# Reshaping a minibinder against a DUF4936 protein

A phenylalanine on the target's beta sheet sits at the heart of this site, touched by both a strand and a helix of a 79-residue minibinder. The target is a DUF4936 family protein from Burkholderiales. Every structure and outcome here is a computed prediction, plausible but untested by experiment.

Target sequence: MSSVVVLVWFRADPARNEECLRSLRALAARIEARFGVRGRFGWRDEPEKNRRTWLESWEPVDAGQESDFVEALGAEAASLGFGELAPGGRFVDVFHWADAAKDAPRCA

Starting binder: MAEKYRTIVLDDYISEEVKNEEQKLIAKFFLSLFFENGGDEKGLEVVKEEVESYSEEDKPFLEFLIRYMRRKIEERERQ

Backbone model:
């Protein structure tokens, strides 16, 4: 069956980097235990703006489970304090691949 | 509260231009940034500003993403 990638990004205060990393590791452990989905994390620093952008990548997620997965991910993140760690919000996007195997008419 | 999310469809055109895992992550981040900011000219302005902080090595790929986003704006305007 088809799978999707769940991407999350948020901006955070670099002074709280260690806290964010600990909470992301805890999140990854909870999600892997529940769904068997591996989380990978990265970040990019903008020292001139005193800002770090964190990126979470969750794949593969079964397309039939994507709504349940996103809901659970959000709930677990909230319980780990991301309401405070990510004050601008966590932005969640689910990426699907266009299914060329269905072979829809090009102009349809 | 239930999490809101957007769904982004990746077509074969963008798949052919994305060569490695780093480019896959960059593409997803910028598409997310674009659509979070409206998926229109305003979103594209935000993306262009973000691109300025990236290395010269990444900029040819990021310019491709900008062209892709402009195409999406034009497609939406035809509807």
């Amino acid at each position: 069956m088809s799978s999707v990638v769940v991407l999350v990004w948020f901006r955070a205060d670099p002074a709280r980097n260690e806290e964010c990393l600990r909470s992301l590791r805890a999140l990854a452990a909870r999600i892997e235990a529940r769904f068997g989905v591996r989380g990978r994390f990265g970040w990019r620093d903008e020292p001139e703006k005193n800002r770090r952008t964190w990126l979470e990548s969750w794949e593969p997620v079964d397309a039939g489970q994507e709504s349940d997965f996103v809901e659970a991910l959000g709930a677990e993140a909230a319980s780990l304090g991301f309401g405070e760690l990510a004050p601008g919000g966590r932005f969640v996007d689910v990426f699907h691949w266009a299914d060329a195997a269905k072979d829809a008419p090009r102009c349809a | 509260m239930a999490e809101k999310y957007r769904t982004i469809v990746l077509d074969d055109y963008i798949s052919e231009e994305v060569k490695n895992e780093e480019q896959k992550l960059i593409a997803k981040f910028f598409l997310s940034l674009f659509f979070e900011n409206g998926g229109d000219e305003k979103g594209l302005e935000v993306v262009k500003e973000e691109v300025e902080s990236y290395s010269e090595e990444d900029k040819p790929f990021l310019e491709f993403l900008i062209r892709y986003m402009r195409r999406k704006i034009e497609e939406r305007e035809r509807q």

The binder's strand pairs with target residues Val92 to Ala98, its second helix lies across the sheet, and its third helix reaches target Arg11 and Arg44. Each variant is compared with the parent, the best design so far.

## A2P and L10V

Binder Ala2 is in a loop without steady target contact. Strand residue Leu10 rests against target Phe95 and Trp97.

Q: Does predicted binding rise after these swaps?

A: Yes, it rises, and both are kept. Pro2 makes no lasting contact, while Val10 holds both rings but loses a backbone hydrogen bond to target Ala98. Binder Val18 now meets target Trp97, and binder Lys24 pairs with target Glu59. These gains may help, but neither swap can be credited alone.

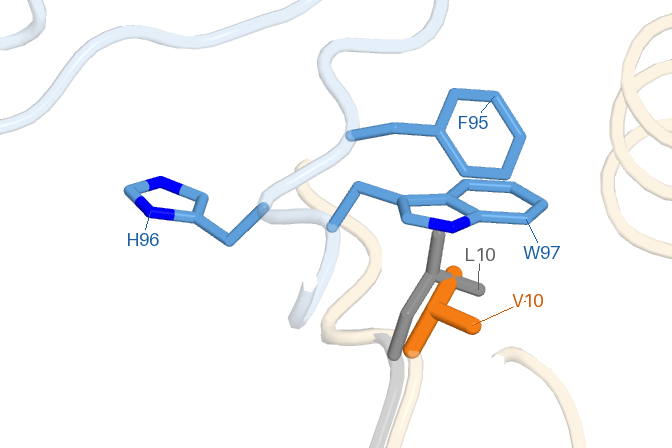
L10V beside target Phe95, His96 and Trp97, with the old side chain gray, the new orange and the target blue. Throughout, dashed lines are the polar contacts of just the one model drawn; the text counts only contacts that most of the models share.

## K28I

Binder Lys28, in the second helix, touches target Val5, Leu7, Phe95 and Trp97 and hydrogen-bonds to Ser57.

Q: Would K28I likely compromise the binder's hold?

A: Unlikely; the predicted hold is about the same, and the parent stays. Isoleucine suits this greasy patch, but losing Val5 and Ser57 may cancel the benefit.

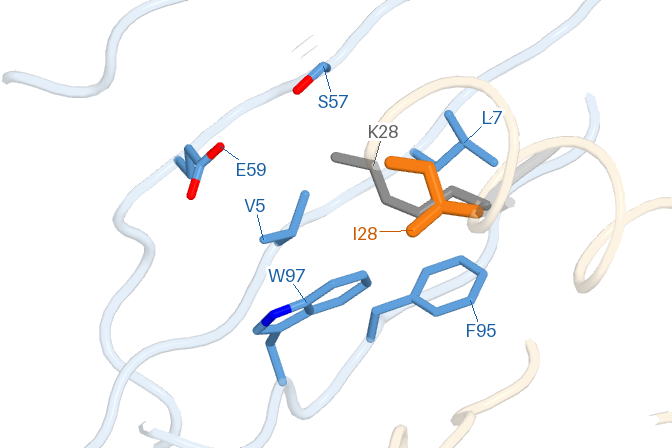
K28I among target Val5, Leu7, Ser57, Phe95 and Trp97.

## K28F

The same lysine, on that largely hydrophobic patch, becomes phenylalanine.

Q: Is this variant predicted to bind better or worse than the parent?

A: Far better, and it becomes the parent. Phe28 also gives up target Ser57, but reaches Val5 along with Leu7, Phe95 and Trp97. Its broad ring probably fills the patch better than isoleucine, without the cost of burying lysine's charge.

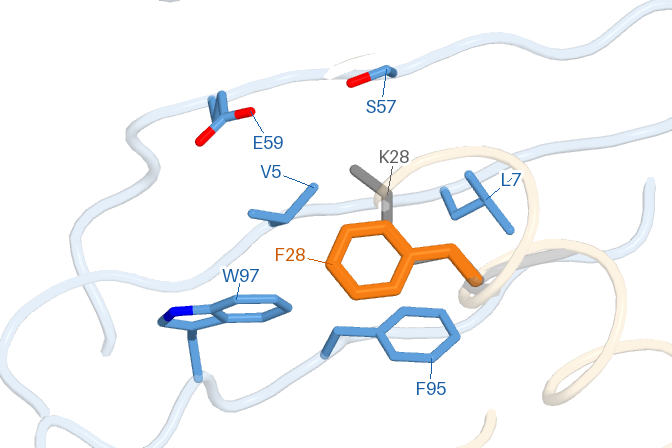
K28F among target Val5, Leu7, Ser57, Phe95 and Trp97.

## Y5P

Binder Tyr5, just before the strand, hydrogen-bonds to target Glu66 and lies against Ser67, Val70, Val92 and Val94.

Q: Does Y5P improve modelled binding?

A: No, it makes it worse, and is dropped. Proline keeps the valines but loses Glu66 and Ser67, probably because it lacks tyrosine's reach.

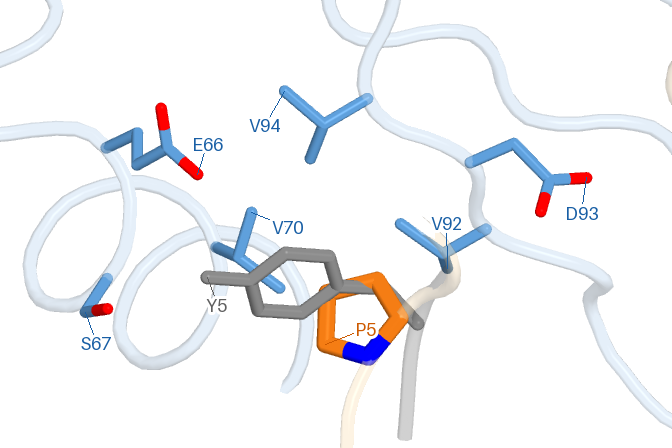
Y5P near target Glu66, Ser67, Val70, Val92 and Val94.

## E21L

Binder Glu21, in the second helix, forms a salt bridge with target Arg40, though it also sits near the like-charged Glu59.

Q: Is E21L expected to increase affinity?

A: No; a decrease is expected, so Glu21 stays. Leucine only grazes Arg40. Losing the salt bridge apparently outweighs any relief from repulsion.

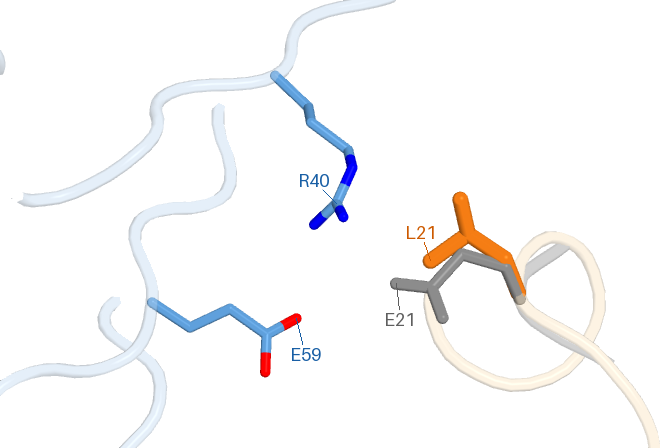
E21L beside target Arg40 and Glu59.

## T7F and S53E

On the binder's strand, Thr7 touches target His96. In its third helix, Ser53 hydrogen-bonds to target Arg44.

Q: Does computed binding rise with this pair?

A: No, it falls steeply, and the parent stands. Phe7 adds target Val4 and Val94, while Glu53 forms salt bridges with target Arg44 and Lys49 but approaches Glu46. That repulsion, or binder Tyr5 losing its hydrogen bond, might contribute, though the contacts don't clearly explain so large a drop.

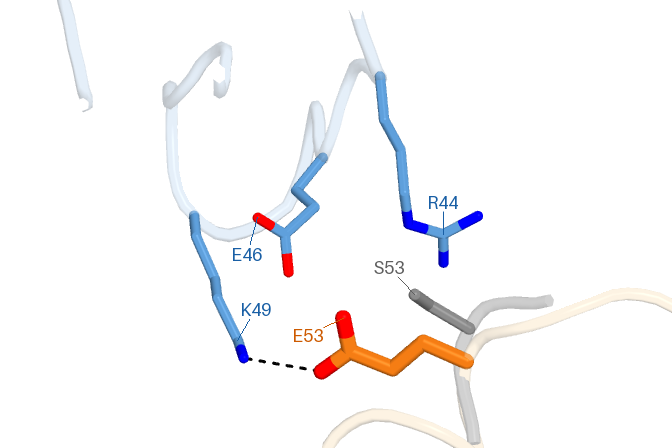
S53E near target Arg44, Glu46 and Lys49.

## Y5W and Y54W

Both binder tyrosines sit in loops, Tyr5 by target Glu66 and the valines, Tyr54 against target Arg44.

Q: Would tryptophans here likely loosen the hold?

A: Yes, a much weaker hold is predicted, and neither is kept. The packing partners remain, but Trp5 lacks the Glu66 hydrogen bond. The bulkier rings may also fit poorly at either position.

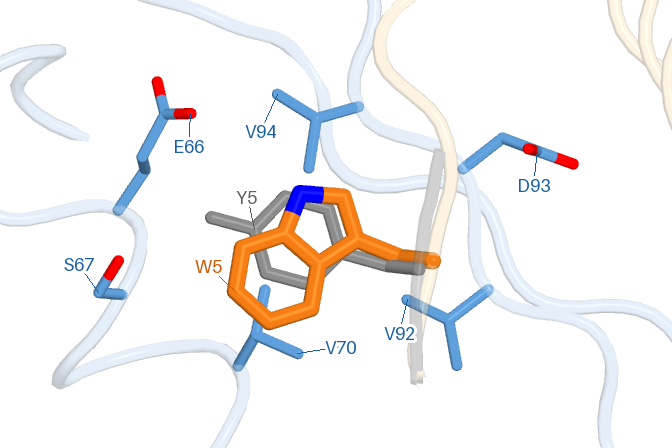
Y5W near target Glu66, Val70, Val92 and Val94.

## I8M and L33V

Binder Ile8, on the strand, touches target Asp93 and Phe95. Leu33, in the second helix, leans on target Trp9.

Q: Should we expect better or worse binding from this variant?

A: Far worse, so it is discarded. Both new residues keep the old partners, leaving the cause unclear. Methionine may brace the strand less well, and the shorter valine may cover Trp9 less snugly.

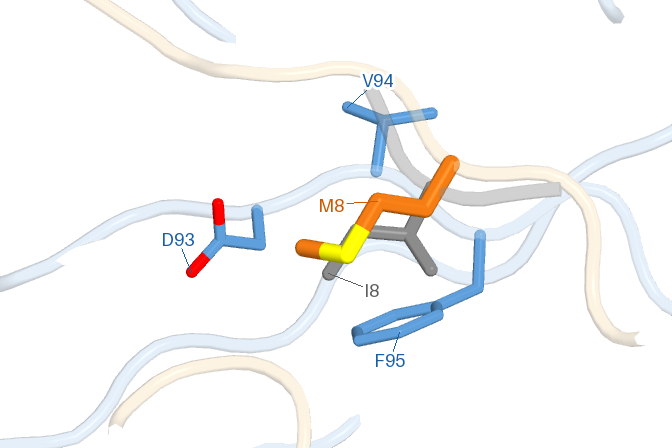
I8M against target Asp93, Val94 and Phe95.

## D11S and S32A

Binder loop residue Asp11 brushes target Ala98. Ser32, in the second helix, hydrogen-bonds to target Trp9 and Asp93.

Q: Do these swaps improve predicted binding?

A: No, they make it much worse, and both are dropped. Ser11 remains peripheral, and Ala32 has no hydroxyl to form either bond. Binder Glu36 shifts from target Phe91 to Trp9 and Asp93, while binder Leu33 loses Trp9. The missing hydroxyl is a plausible cause, though it isn't tested alone.

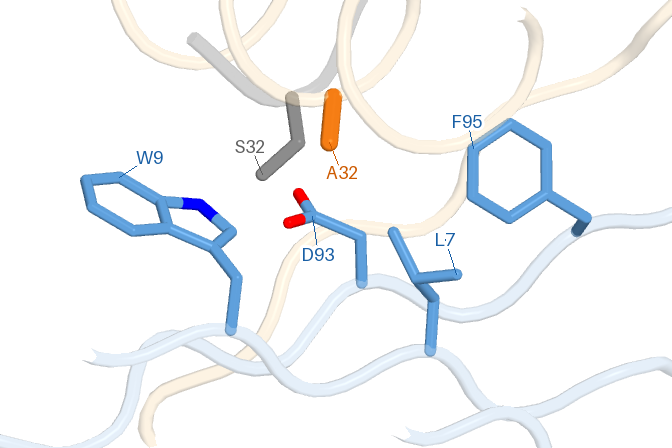
S32A among target Leu7, Trp9, Asp93 and Phe95.

## E21M

Binder Glu21, still paired with target Arg40, becomes methionine.

Q: Is E21M expected to raise affinity?

A: No; a large decrease is expected, and the parent stays. Methionine scarcely reaches target Arg40 or Glu59. As with leucine, the likely cost is leaving Arg40 without an acidic partner on the binder.

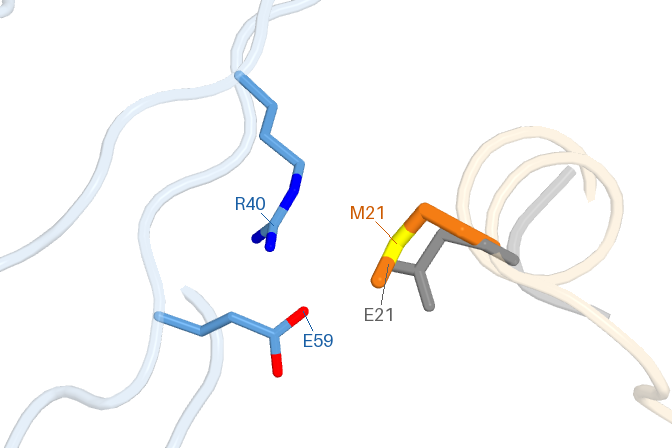
E21M beside target Arg40 and Glu59.

## E3D and L25D

Binder Glu3, in the opening loop, skims target Val70, Arg90 and Val92. Leu25, in the second helix, touches target Leu55.

Q: Does modelled binding rise with aspartate at both positions?

A: Yes, it rises, making this the new parent. Asp3 has no stable contact, while Asp25 keeps Leu55 and adds a salt bridge to target Arg40. That bridge is the likeliest explanation, although the swaps aren't separated.

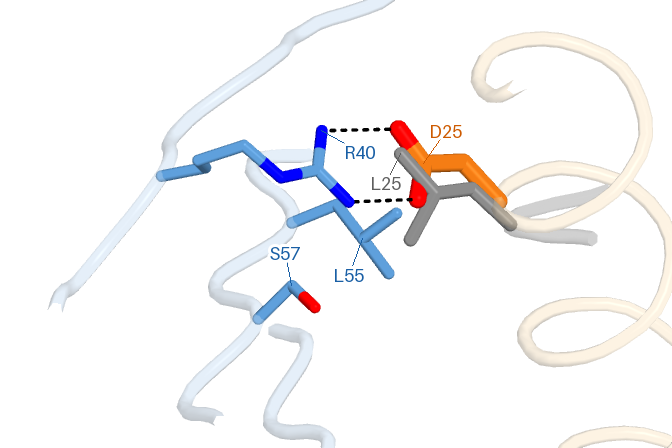
L25D near target Arg40, Leu55 and Ser57.

## K24Q

Binder Lys24, in the second helix, forms a salt bridge with target Glu59 and lies along Trp97.

Q: Would K24Q likely weaken the binder's grip?

A: Unlikely; the predicted grip hardly changes, so Lys24 stays. Glutamine keeps Trp97 and hydrogen-bonds to Glu59, while binder Asp25 gains a bond to target Ser57. These may offset the lost charge pair.

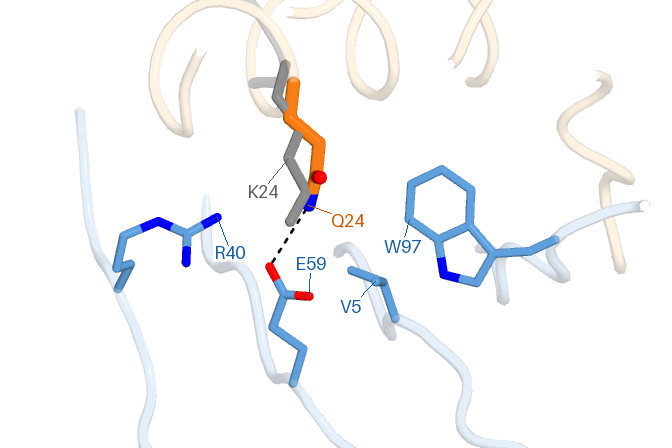
K24Q near target Glu59 and Trp97.

## V18I and E21L

In this parent, binder loop residue Val18 has no steady contact, and Glu21 shares target Arg40 with binder Asp25.

Q: Is this variant predicted to bind better or worse?

A: Neither, it's about the same, and the parent remains. Ile18 finds no regular partner, and Leu21 rests against Arg40. E21L is probably tolerated now because Asp25 supplies a salt bridge.

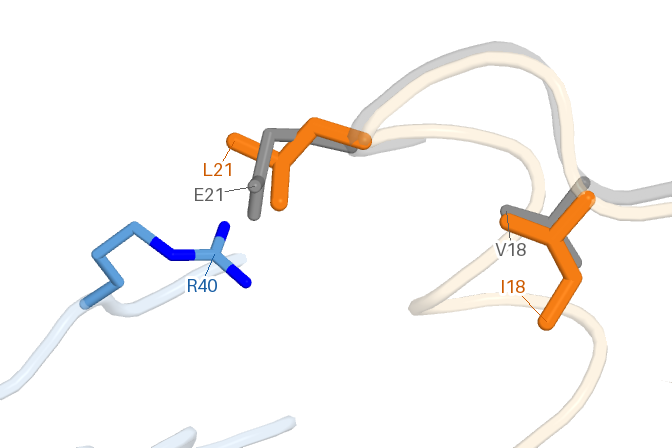
E21L and V18I, shown with target Arg40.

## E21L and K24Q

Binder Glu21 and Lys24 form salt bridges with target Arg40 and Glu59, respectively.

Q: Does swapping both improve computed binding?

A: No, it's roughly neutral, and neither is adopted. Leu21 touches Arg40, while Gln24 hydrogen-bonds to Glu59 but leaves target Trp97. Again, binder Asp25 may cover for the missing acid.

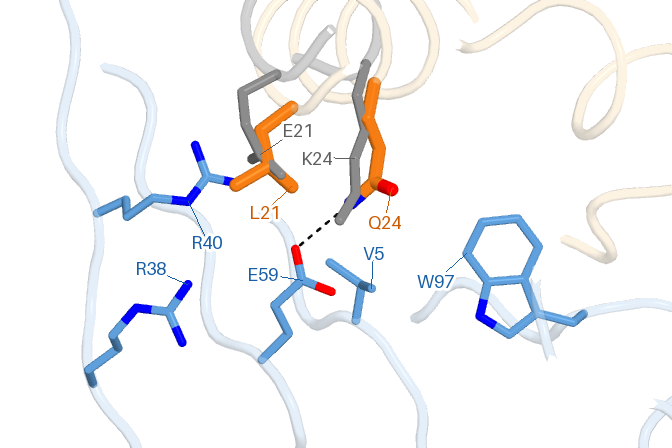
K24Q and E21L near target Arg40, Glu59 and Trp97.

## S15A and K24Q

Binder Ser15, in the first helix, grazes target Trp97 and Arg106. Binder Lys24 meets target Glu59 and Trp97.

Q: Is this pair expected to increase affinity?

A: No; little change is expected, so the parent stays. Ala15 settles against Trp97 and Arg106, and Gln24 hydrogen-bonds to Glu59. Binder Arg6 loses its backbone bond to target Val92, perhaps offsetting the added packing.

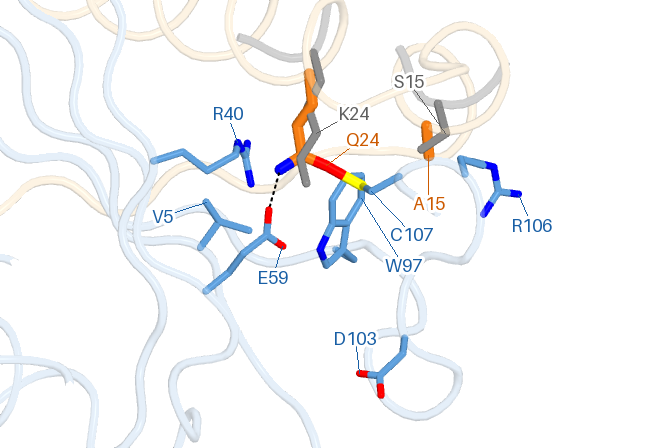
K24Q and S15A near target Glu59, Trp97 and Arg106.

## D12P and K24Q

Binder Asp12, in the first helix, lightly contacts target Ala100 and Arg106, while binder Lys24 pairs with target Glu59.

Q: Does predicted binding rise after these swaps?

A: No, it stays flat, and neither is kept. Pro12 only skims target Ala98 and Asp99, and Gln24 again hydrogen-bonds to Glu59. Position 12 may be too peripheral to matter much.

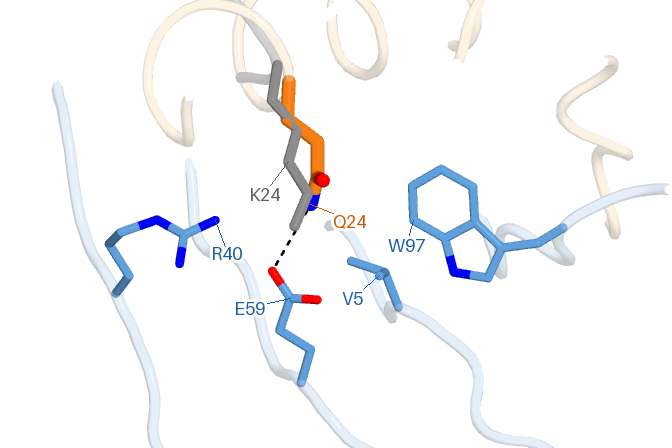
K24Q shown with target Arg40, Glu59 and Trp97.

## What this target wants

The best design carries A2P, E3D, L10V, L25D and K28F. It is predicted to bind far better than the start, with a confidently modelled interface.

Final binder: MPDKYRTIVVDDYISEEVKNEEQKDIAFFFLSLFFENGGDEKGLEVVKEEVESYSEEDKPFLEFLIRYMRRKIEERERQ

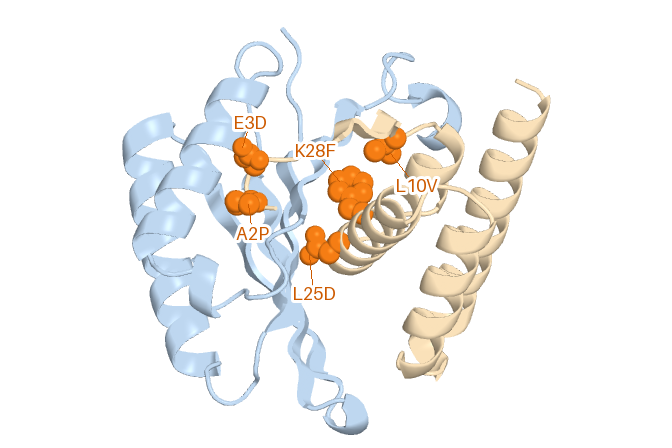
The final complex, with the target pale blue, the binder pale orange and the changed side chains as orange spheres.

The predictions favor a binder strand paired along target Val92 to Ala98, with branched Ile8 and Val10 against target Phe95. The clearest gain is an aromatic ring at binder position 28, spanning target Val5, Leu7, Phe95 and Trp97.

Around that core, they favor an acid facing target Arg40, from binder position 21 or 25, and tyrosine at position 5, although its bond to target Glu66 is absent from the final model. Position 24 accepts lysine or glutamine opposite target Glu59.

The models argue against proline at 5 and against leaving Arg40 without an acidic partner. Less certainly, since these swaps come in pairs, they favor keeping the binder's Ser32 hydroxyl and Leu33 beside target Trp9, and avoiding extra bulk at 5, 7 and 54, methionine at 8 and glutamate at 53.